Target, 50S ribosomal protein L18e from Candidatus Bathyarchaeota archaeon: MSRSPELRSRAARKVLLAVEESAKHSRFWKSVEEILSKSRSRRAEVNIGKIARLTKPGDKIVVPGKVLGGGSIKHAVTVAALSFSSTALNKLRAAGCNVMQIDEFAKVEPKGSGVKIIV

Starting nanobody (numbered sequentially along the chain, as is the target): QVQLVESGGGVVQTGDSLMLSCTVSGHTLSKINVGWFRQTPRKQREFVAAILAIFGETIYGNSVKGRFTVSRDNAKNMVYLRMNSLKPEDTAVYFCAVSEVLNPDVEGPENYEYWGQGTQVTVSS

A model of the two together, with the target as the first chain:
Amino acid sequence: MSRSPELRSRAARKVLLAVEESAKHSRFWKSVEEILSKSRSRRAEVNIGKIARLTKPGDKIVVPGKVLGGGSIKHAVTVAALSFSSTALNKLRAAGCNVMQIDEFAKVEPKGSGVKIIV
Amino acid sequence: QVQLVESGGGVVQTGDSLMLSCTVSGHTLSKINVGWFRQTPRKQREFVAAILAIFGETIYGNSVKGRFTVSRDNAKNMVYLRMNSLKPEDTAVYFCAVSEVLNPDVEGPENYEYWGQGTQVTVSS
């Protein structure tokens, strides 16, 4: 169950600052920055079924928003997002996925080469 | 569920202008990248132009820069390709394509999940 946007603004600001820094050196991260900055109410809400449809095993993805638990996934991917529902976390981990925050992911993939943006 | 219908193709003369339309149903244009590709009798699908979800940024293939313009009408869920100064080498079947993956790498046909049936453009000399 998610909290109000005000209760999460500190965490979202931390992610935005990290993405802004990476965006100085990466067209990929500039695109992520632009999505996250465009509207405070328009952040993505992406079900794992959509992730499964758009990815192959071993893919790395960024969701600039929340990952929801609708649908299923049977292959392992790396997923970075602002937040995950408890259902989404359970299903992603059961499929062998690596799950992380966007700011963590920016440190390990600073250029975003080969990474998909899913909204 | 996403469906794409191209229209506006036809036979024109060298130097003419033509506008193609792509009607996108089952999605919102602000959340997808839309590309235009063309395929000649030589079987190579060539990138023509794209309009990205992010800020409506446009990208053009080298062979069409300065002659073609891609645009969209989000309210009507339509994407347009205006083709000016047409040449015989522009003769092709033109396809619109959609990707829900919003990466700016839009020139490869492998980056698109949905394709229209295509519309023929023939430019006579």

The structures and outcomes here all come from computation, so they are plausible predictions that no experiment has checked.

## Variant 1: A53→L

A53→L in the binder's CDR2 scores below the starting design, which remains the template. The alanine makes no consistent contact with the target, and with leucine the model cannot place the binder reliably. The contacts don't reveal why.

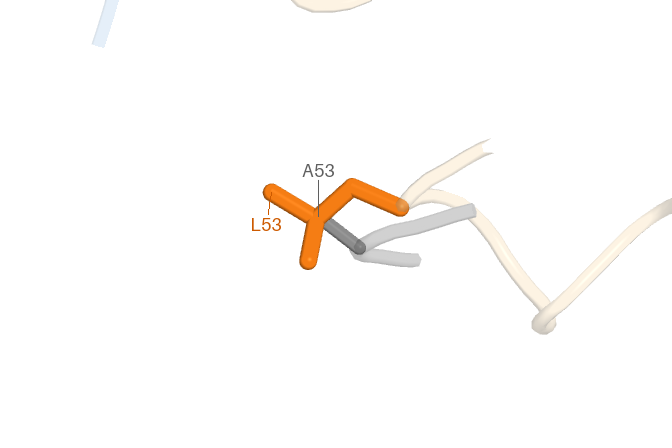
A53→L, with no target residue near enough to draw; close-ups show old side chains in gray, new ones in orange and target residues in blue. Only one of the repeated predictions is pictured each time, with dashes for its possible hydrogen bonds; the text goes by what most predictions agree on, which may be fewer bonds.

## Variant 2: E57→W

E57→W, also in CDR2, is predicted to weaken binding and is dropped. The glutamate forms a salt bridge with target R27, while the tryptophan variant has no dependable pose. Trading that charge pair for a bulky neutral ring is a plausible cause.

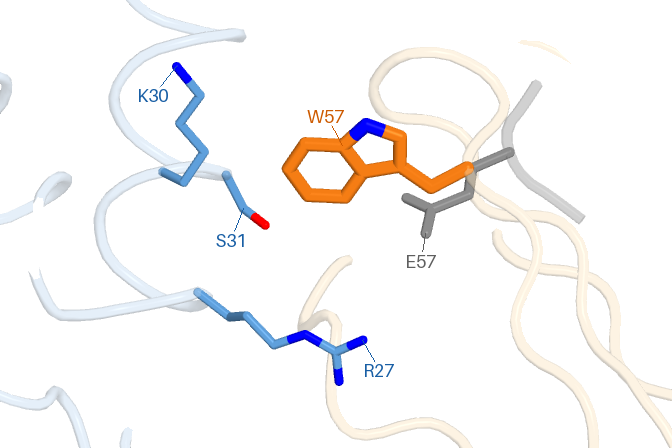
E57→W with target R27, K30 and S31.

## Variant 3: F55→R

With F55→R in CDR2, the design scores above the template and replaces it. The phenylalanine rests against target E34 but cannot answer its negative charge. Arginine keeps that packing and adds a salt bridge, which probably explains the gain.

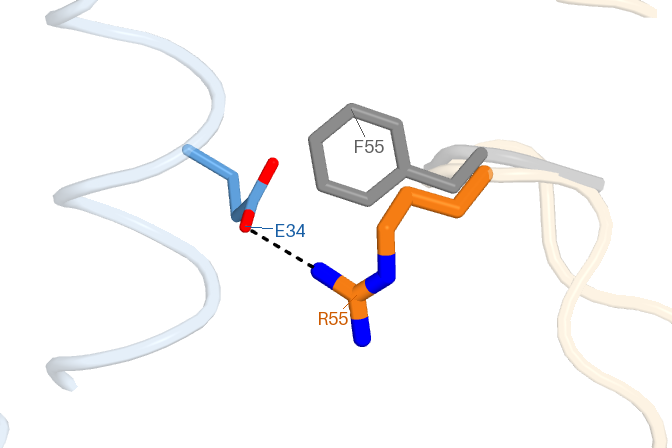
F55→R beside target E34.

## Variant 4: E100→F and P104→V

Together, the CDR3 edits E100→F and P104→V are predicted to strengthen binding greatly, and both enter the template.

E100 packs against target K50 and L54 and forms salt bridges with K50 and R53. F100 gives up those bridges, lies against K50 and V119, and makes a backbone-to-backbone hydrogen bond with V119. P104 touches target R27 and hydrogen-bonds to it through the backbone, whereas V104 has no lasting contact. Elsewhere, binder K31 gains contact with target R42, and binder I54 leaves target E34. This variant alone cannot divide the credit between the edits.

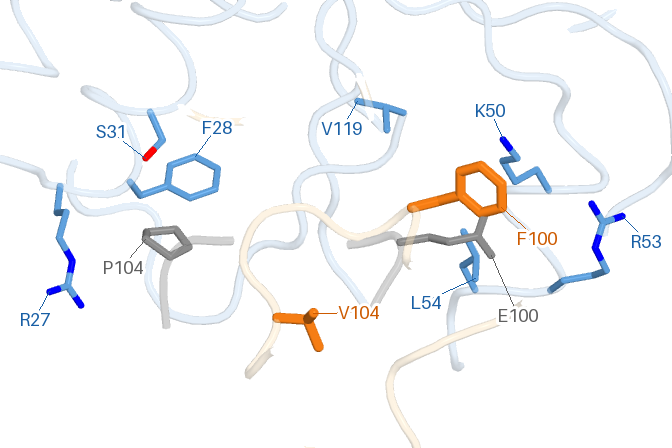
E100→F and P104→V among target R27, K50, R53, L54 and V119.

## Variant 5: S30→L

S30→L in CDR1 scores far below the template and is not kept. Serine and leucine both only graze target R42, so the contacts leave the drop unexplained.

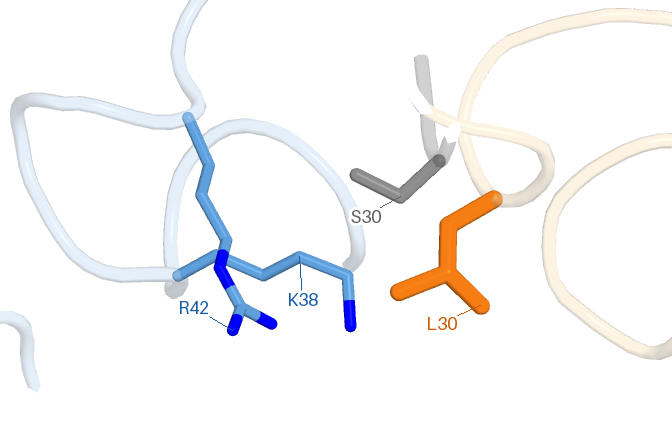
S30→L near target K38 and R42.

## Variant 6: K31→H and V101→H

Pairing K31→H in CDR1 with V101→H in CDR3 is predicted to weaken binding sharply, so neither carries forward. In the template, K31 hydrogen-bonds to the backbone of target S41 and R43 and leans on R42, while V101 sits against target L54 and K116. With both histidines, no convincing complex emerges. Either edit, or both, could be responsible.

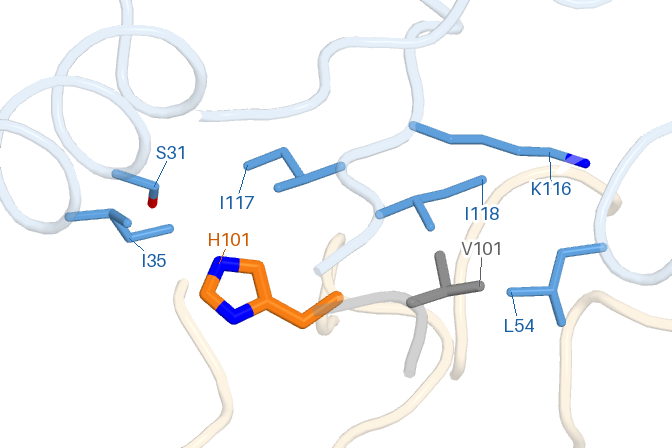
V101→H with target L54, K116, I117 and I118.

## Variant 7: K31→M

K31→M scores above the template and is adopted. The lysine's hydrogen bonds to target S41 and R43 disappear, as does its contact with R42, and methionine packs against A44 instead. A flexible, neutral side chain may suit that small nonpolar residue while sparing the binder a positive charge beside two arginines.

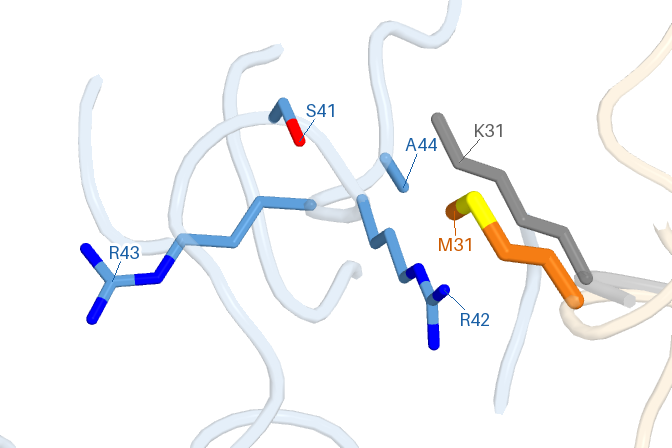
K31→M with target S41, R42, R43 and A44.

## Variant 8: F100→E

Restoring the original glutamate with F100→E puts the design far below the template, which stays. F100 packs against target K50 and V119 and pairs with the V119 backbone, but the glutamate version finds no reliable pose. Since V104 is still present, this isolates position 100: in this background, a nonpolar residue appears to be worth more than possible salt bridges.

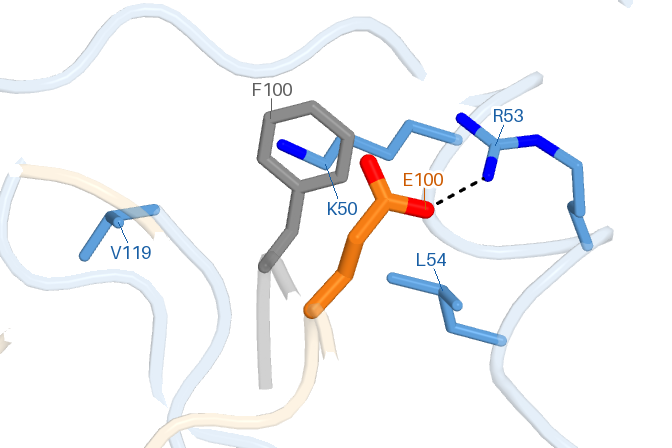
F100→E with target K50, R53, L54 and V119.

## Variant 9: M31→I and I32→F

The CDR1 pair M31→I and I32→F is predicted to weaken binding substantially and is discarded. M31 contacts target A44, and I32 just brushes target V119. The model cannot settle on a placement for the variant. Branching at 31 or extra bulk at 32 might disturb the loop, but the two effects cannot be separated.

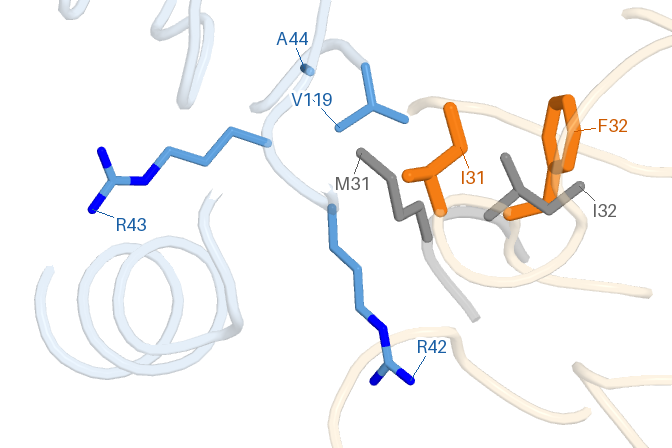
M31→I and I32→F laid onto the template's pose, with target R42, R43, A44 and V119.

## Variant 10: I54→A

I54→A in CDR2 scores below the template, so the isoleucine stays. It lies against S31 and I35 on a target helix, whereas alanine touches only E34. The short side chain probably cannot provide the same nonpolar cover.

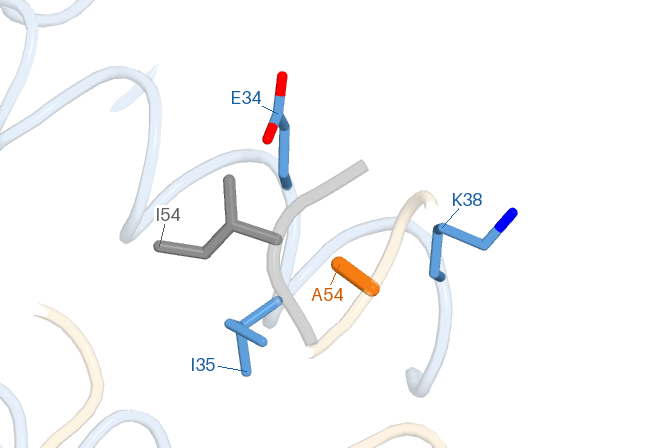
I54→A with target E34, I35 and K38, the old binder laid onto the new pose.

## Variant 11: S30→T

Predicted binding weakens markedly with S30→T, and the edit is dropped. In the current template, the backbone of S30 hydrogen-bonds to target K38. Threonine holds no steady contact, and binder I54 now touches K38. Because the lost bond comes from the backbone, the side chain may act indirectly through the loop's shape.

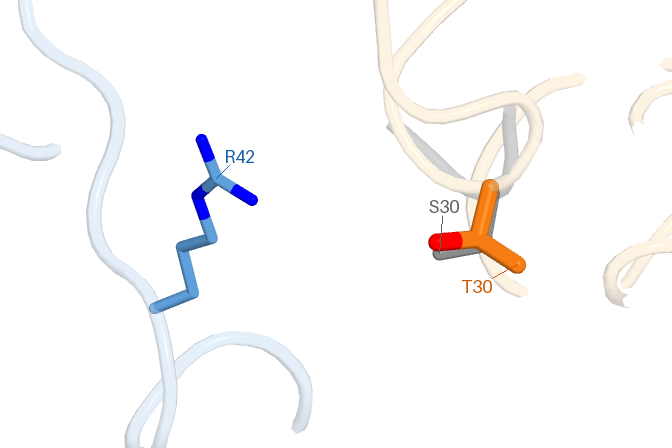
S30→T near target R42.

## Variant 12: V101→A

V101→A lands far below the template and is set aside. Valine packs against target L54 and K116, while alanine loses both and only skims I117. Valine's two methyl groups likely fill the space between the leucine and the lysine's hydrocarbon stem. This change alone is costly, so losing the valine may also have contributed in variant 6.

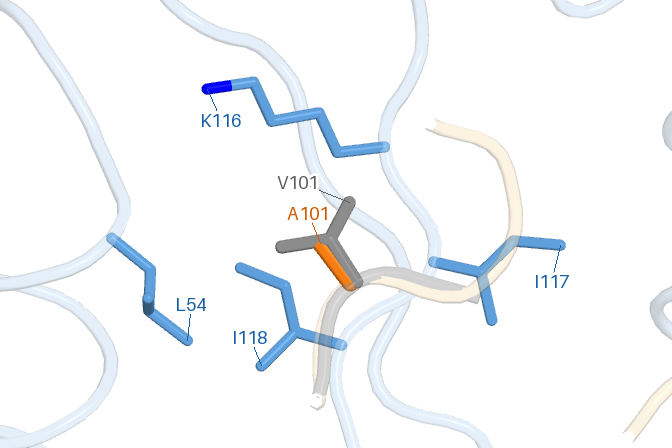
V101→A with target L54, K116, I117 and I118.

## Variant 13: S30→A

S30→A is predicted to weaken binding considerably, and serine is retained. The backbone hydrogen bond to target K38 is lost, leaving a glancing contact with R42. Leucine, threonine and alanine all fare badly, so excess size cannot be the whole explanation. Serine's combination of small size and a hydroxyl may support the CDR1 conformation, though the contacts don't establish this.

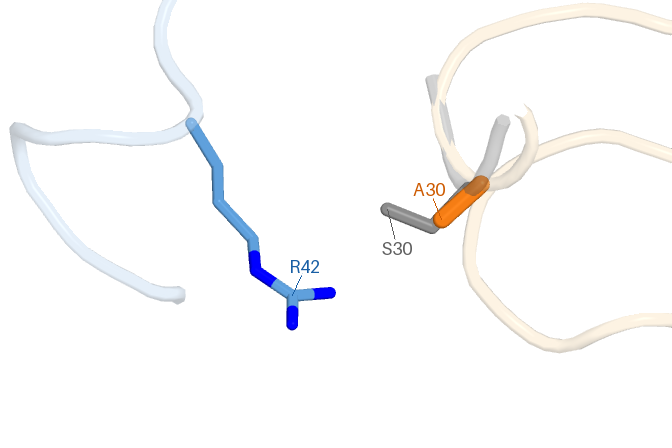
S30→A near target R42.

## Variant 14: F100→V

F100→V scores about level with the template, which keeps its phenylalanine. Valine preserves the packing against target K50 and V119 and the backbone bond to V119. Elsewhere, binder H27 gains contact with V119 and binder R55 stops packing against target E34. An aromatic ring seems unnecessary at 100, since a smaller nonpolar residue serves about as well.

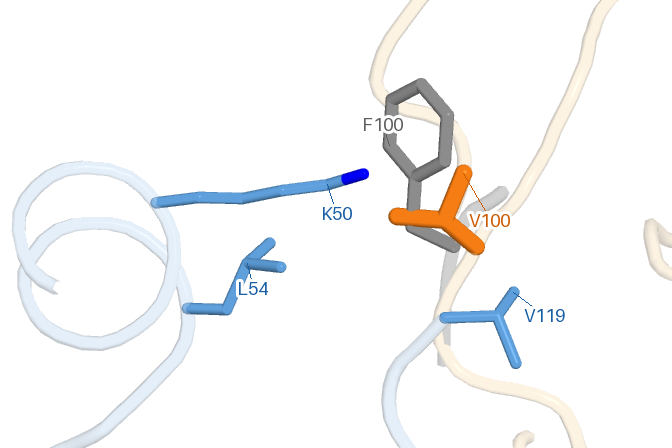
F100→V with target K50, L54 and V119.

## Variant 15: L102→V

Shortening a CDR3 side chain with L102→V is predicted to weaken binding, so leucine stays. Both residues touch target I35, I117 and V119 and share a backbone hydrogen bond with I117, but the binder's pose shifts with valine. Leucine's longer reach may let it fill this hydrophobic patch without that adjustment.

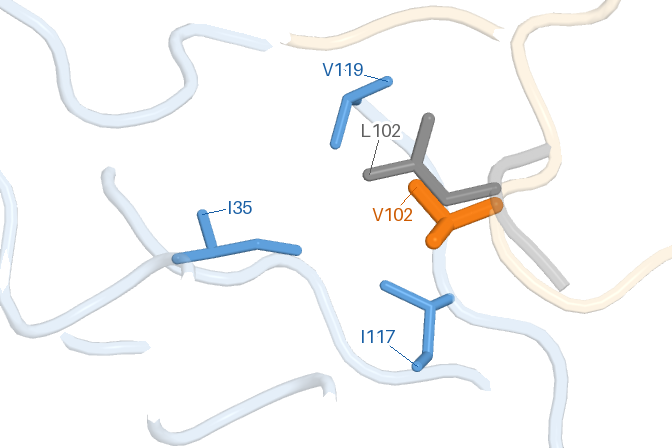
L102→V with target I35, I117 and V119.

## Variant 16: F100→H

With F100→H, the design scores far below the template, and the edit is not kept. Histidine makes the same contacts with target K50 and V119, backbone bond included, so they don't account for the loss. Polarity is the likelier explanation: phenylalanine and valine suit this position, while glutamate and histidine do not.

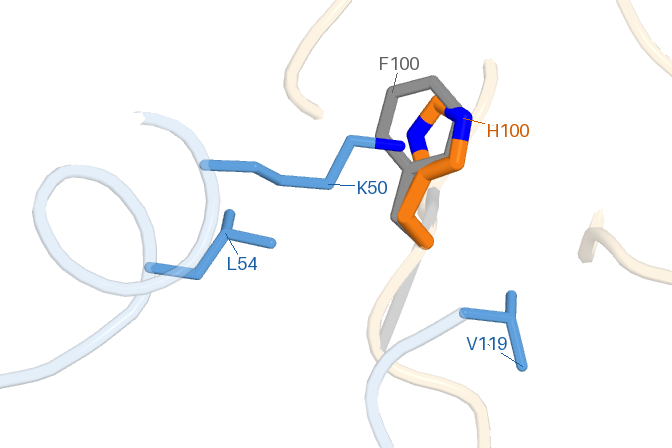
F100→H with target K50, L54 and V119.

## Variant 17: N103→I

N103→I in CDR3 is predicted to weaken binding severely and is dropped. The asparagine hydrogen-bonds to the backbone of target V115 and I117 and packs against K116 and I117. With isoleucine, the binder's placement becomes uncertain. A hydrocarbon side chain cannot reproduce the amide's hydrogen bonds, which likely help anchor the loop.

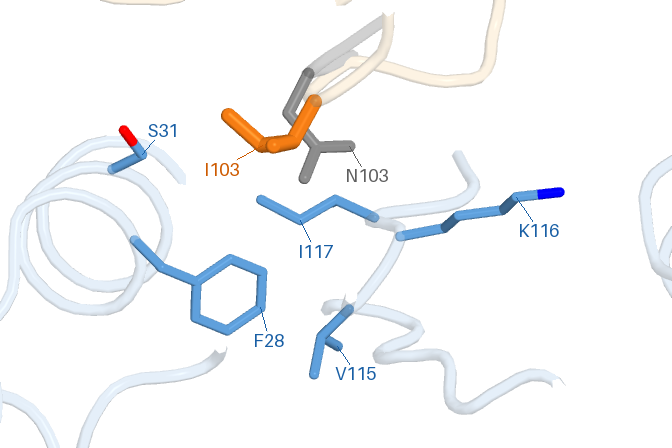
N103→I with target F28, S31, V115, K116 and I117.

## Variant 18: I54→T

I54→T scores far below the template, which is left unchanged. Threonine keeps the contact with target I35 but loses S31. As with alanine, a smaller side chain covers less of the helix. Putting a hydroxyl near I35 may explain why threonine costs more.

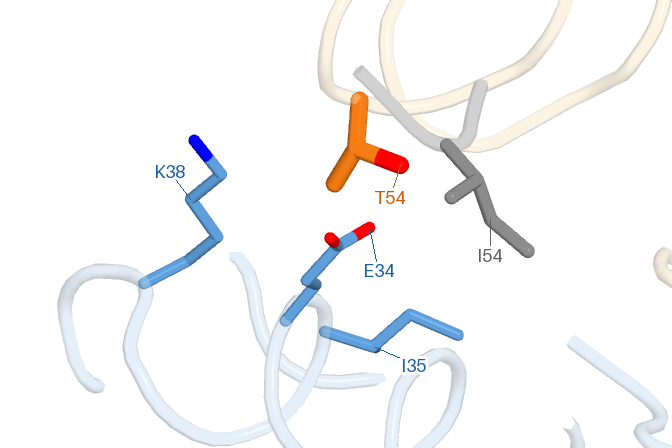
I54→T with target E34, I35 and K38, the old binder laid onto the new pose.

## What this target wants from a binder

The best design overall is variant 7, which carries K31→M, F55→R, E100→F and P104→V. It scores far above the starting nanobody, and its interface is predicted with confidence.

Final sequence: QVQLVESGGGVVQTGDSLMLSCTVSGHTLSMINVGWFRQTPRKQREFVAAILAIRGETIYGNSVKGRFTVSRDNAKNMVYLRMNSLKPEDTAVYFCAVSFVLNVDVEGPENYEYWGQGTQVTVSS

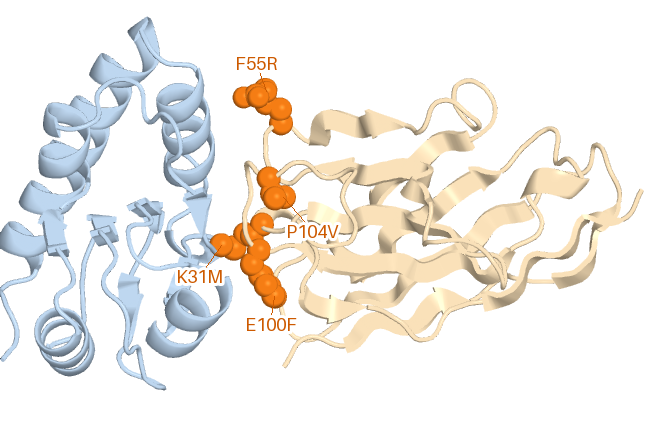
The final complex, with the target in pale blue, the binder in pale orange and the side chains that differ from the start as orange spheres.

The predictions favor a CDR3 that runs along the target's C-terminal stretch, V115 to V119, combining backbone hydrogen bonds with nonpolar packing. Binder position 100 prefers a hydrophobic residue, phenylalanine or valine, against target K50 and V119. V101 covers target L54 and K116, L102 reaches I35, I117 and V119, and N103 supplies an amide for the target's backbone. Binder E113 also touches target L54, but is untested.

Around that core, the model favors isoleucine at binder position 54 against target S31 and I35, and arginine at 55 opposite target E34. In CDR1 it prefers methionine at 31 against target A44, and serine at 30, whose backbone bonds to target K38.

The predictions argue against polar or charged residues at 100, smaller side chains at 54, 101 or 102, and replacing S30 or N103. Added bulk at 53 and 57 also fares poorly in the starting design. Although the target is rich in lysine and arginine, well-fitted nonpolar side chains and backbone hydrogen bonds appear to matter more at the center of this site than matching its positive charge.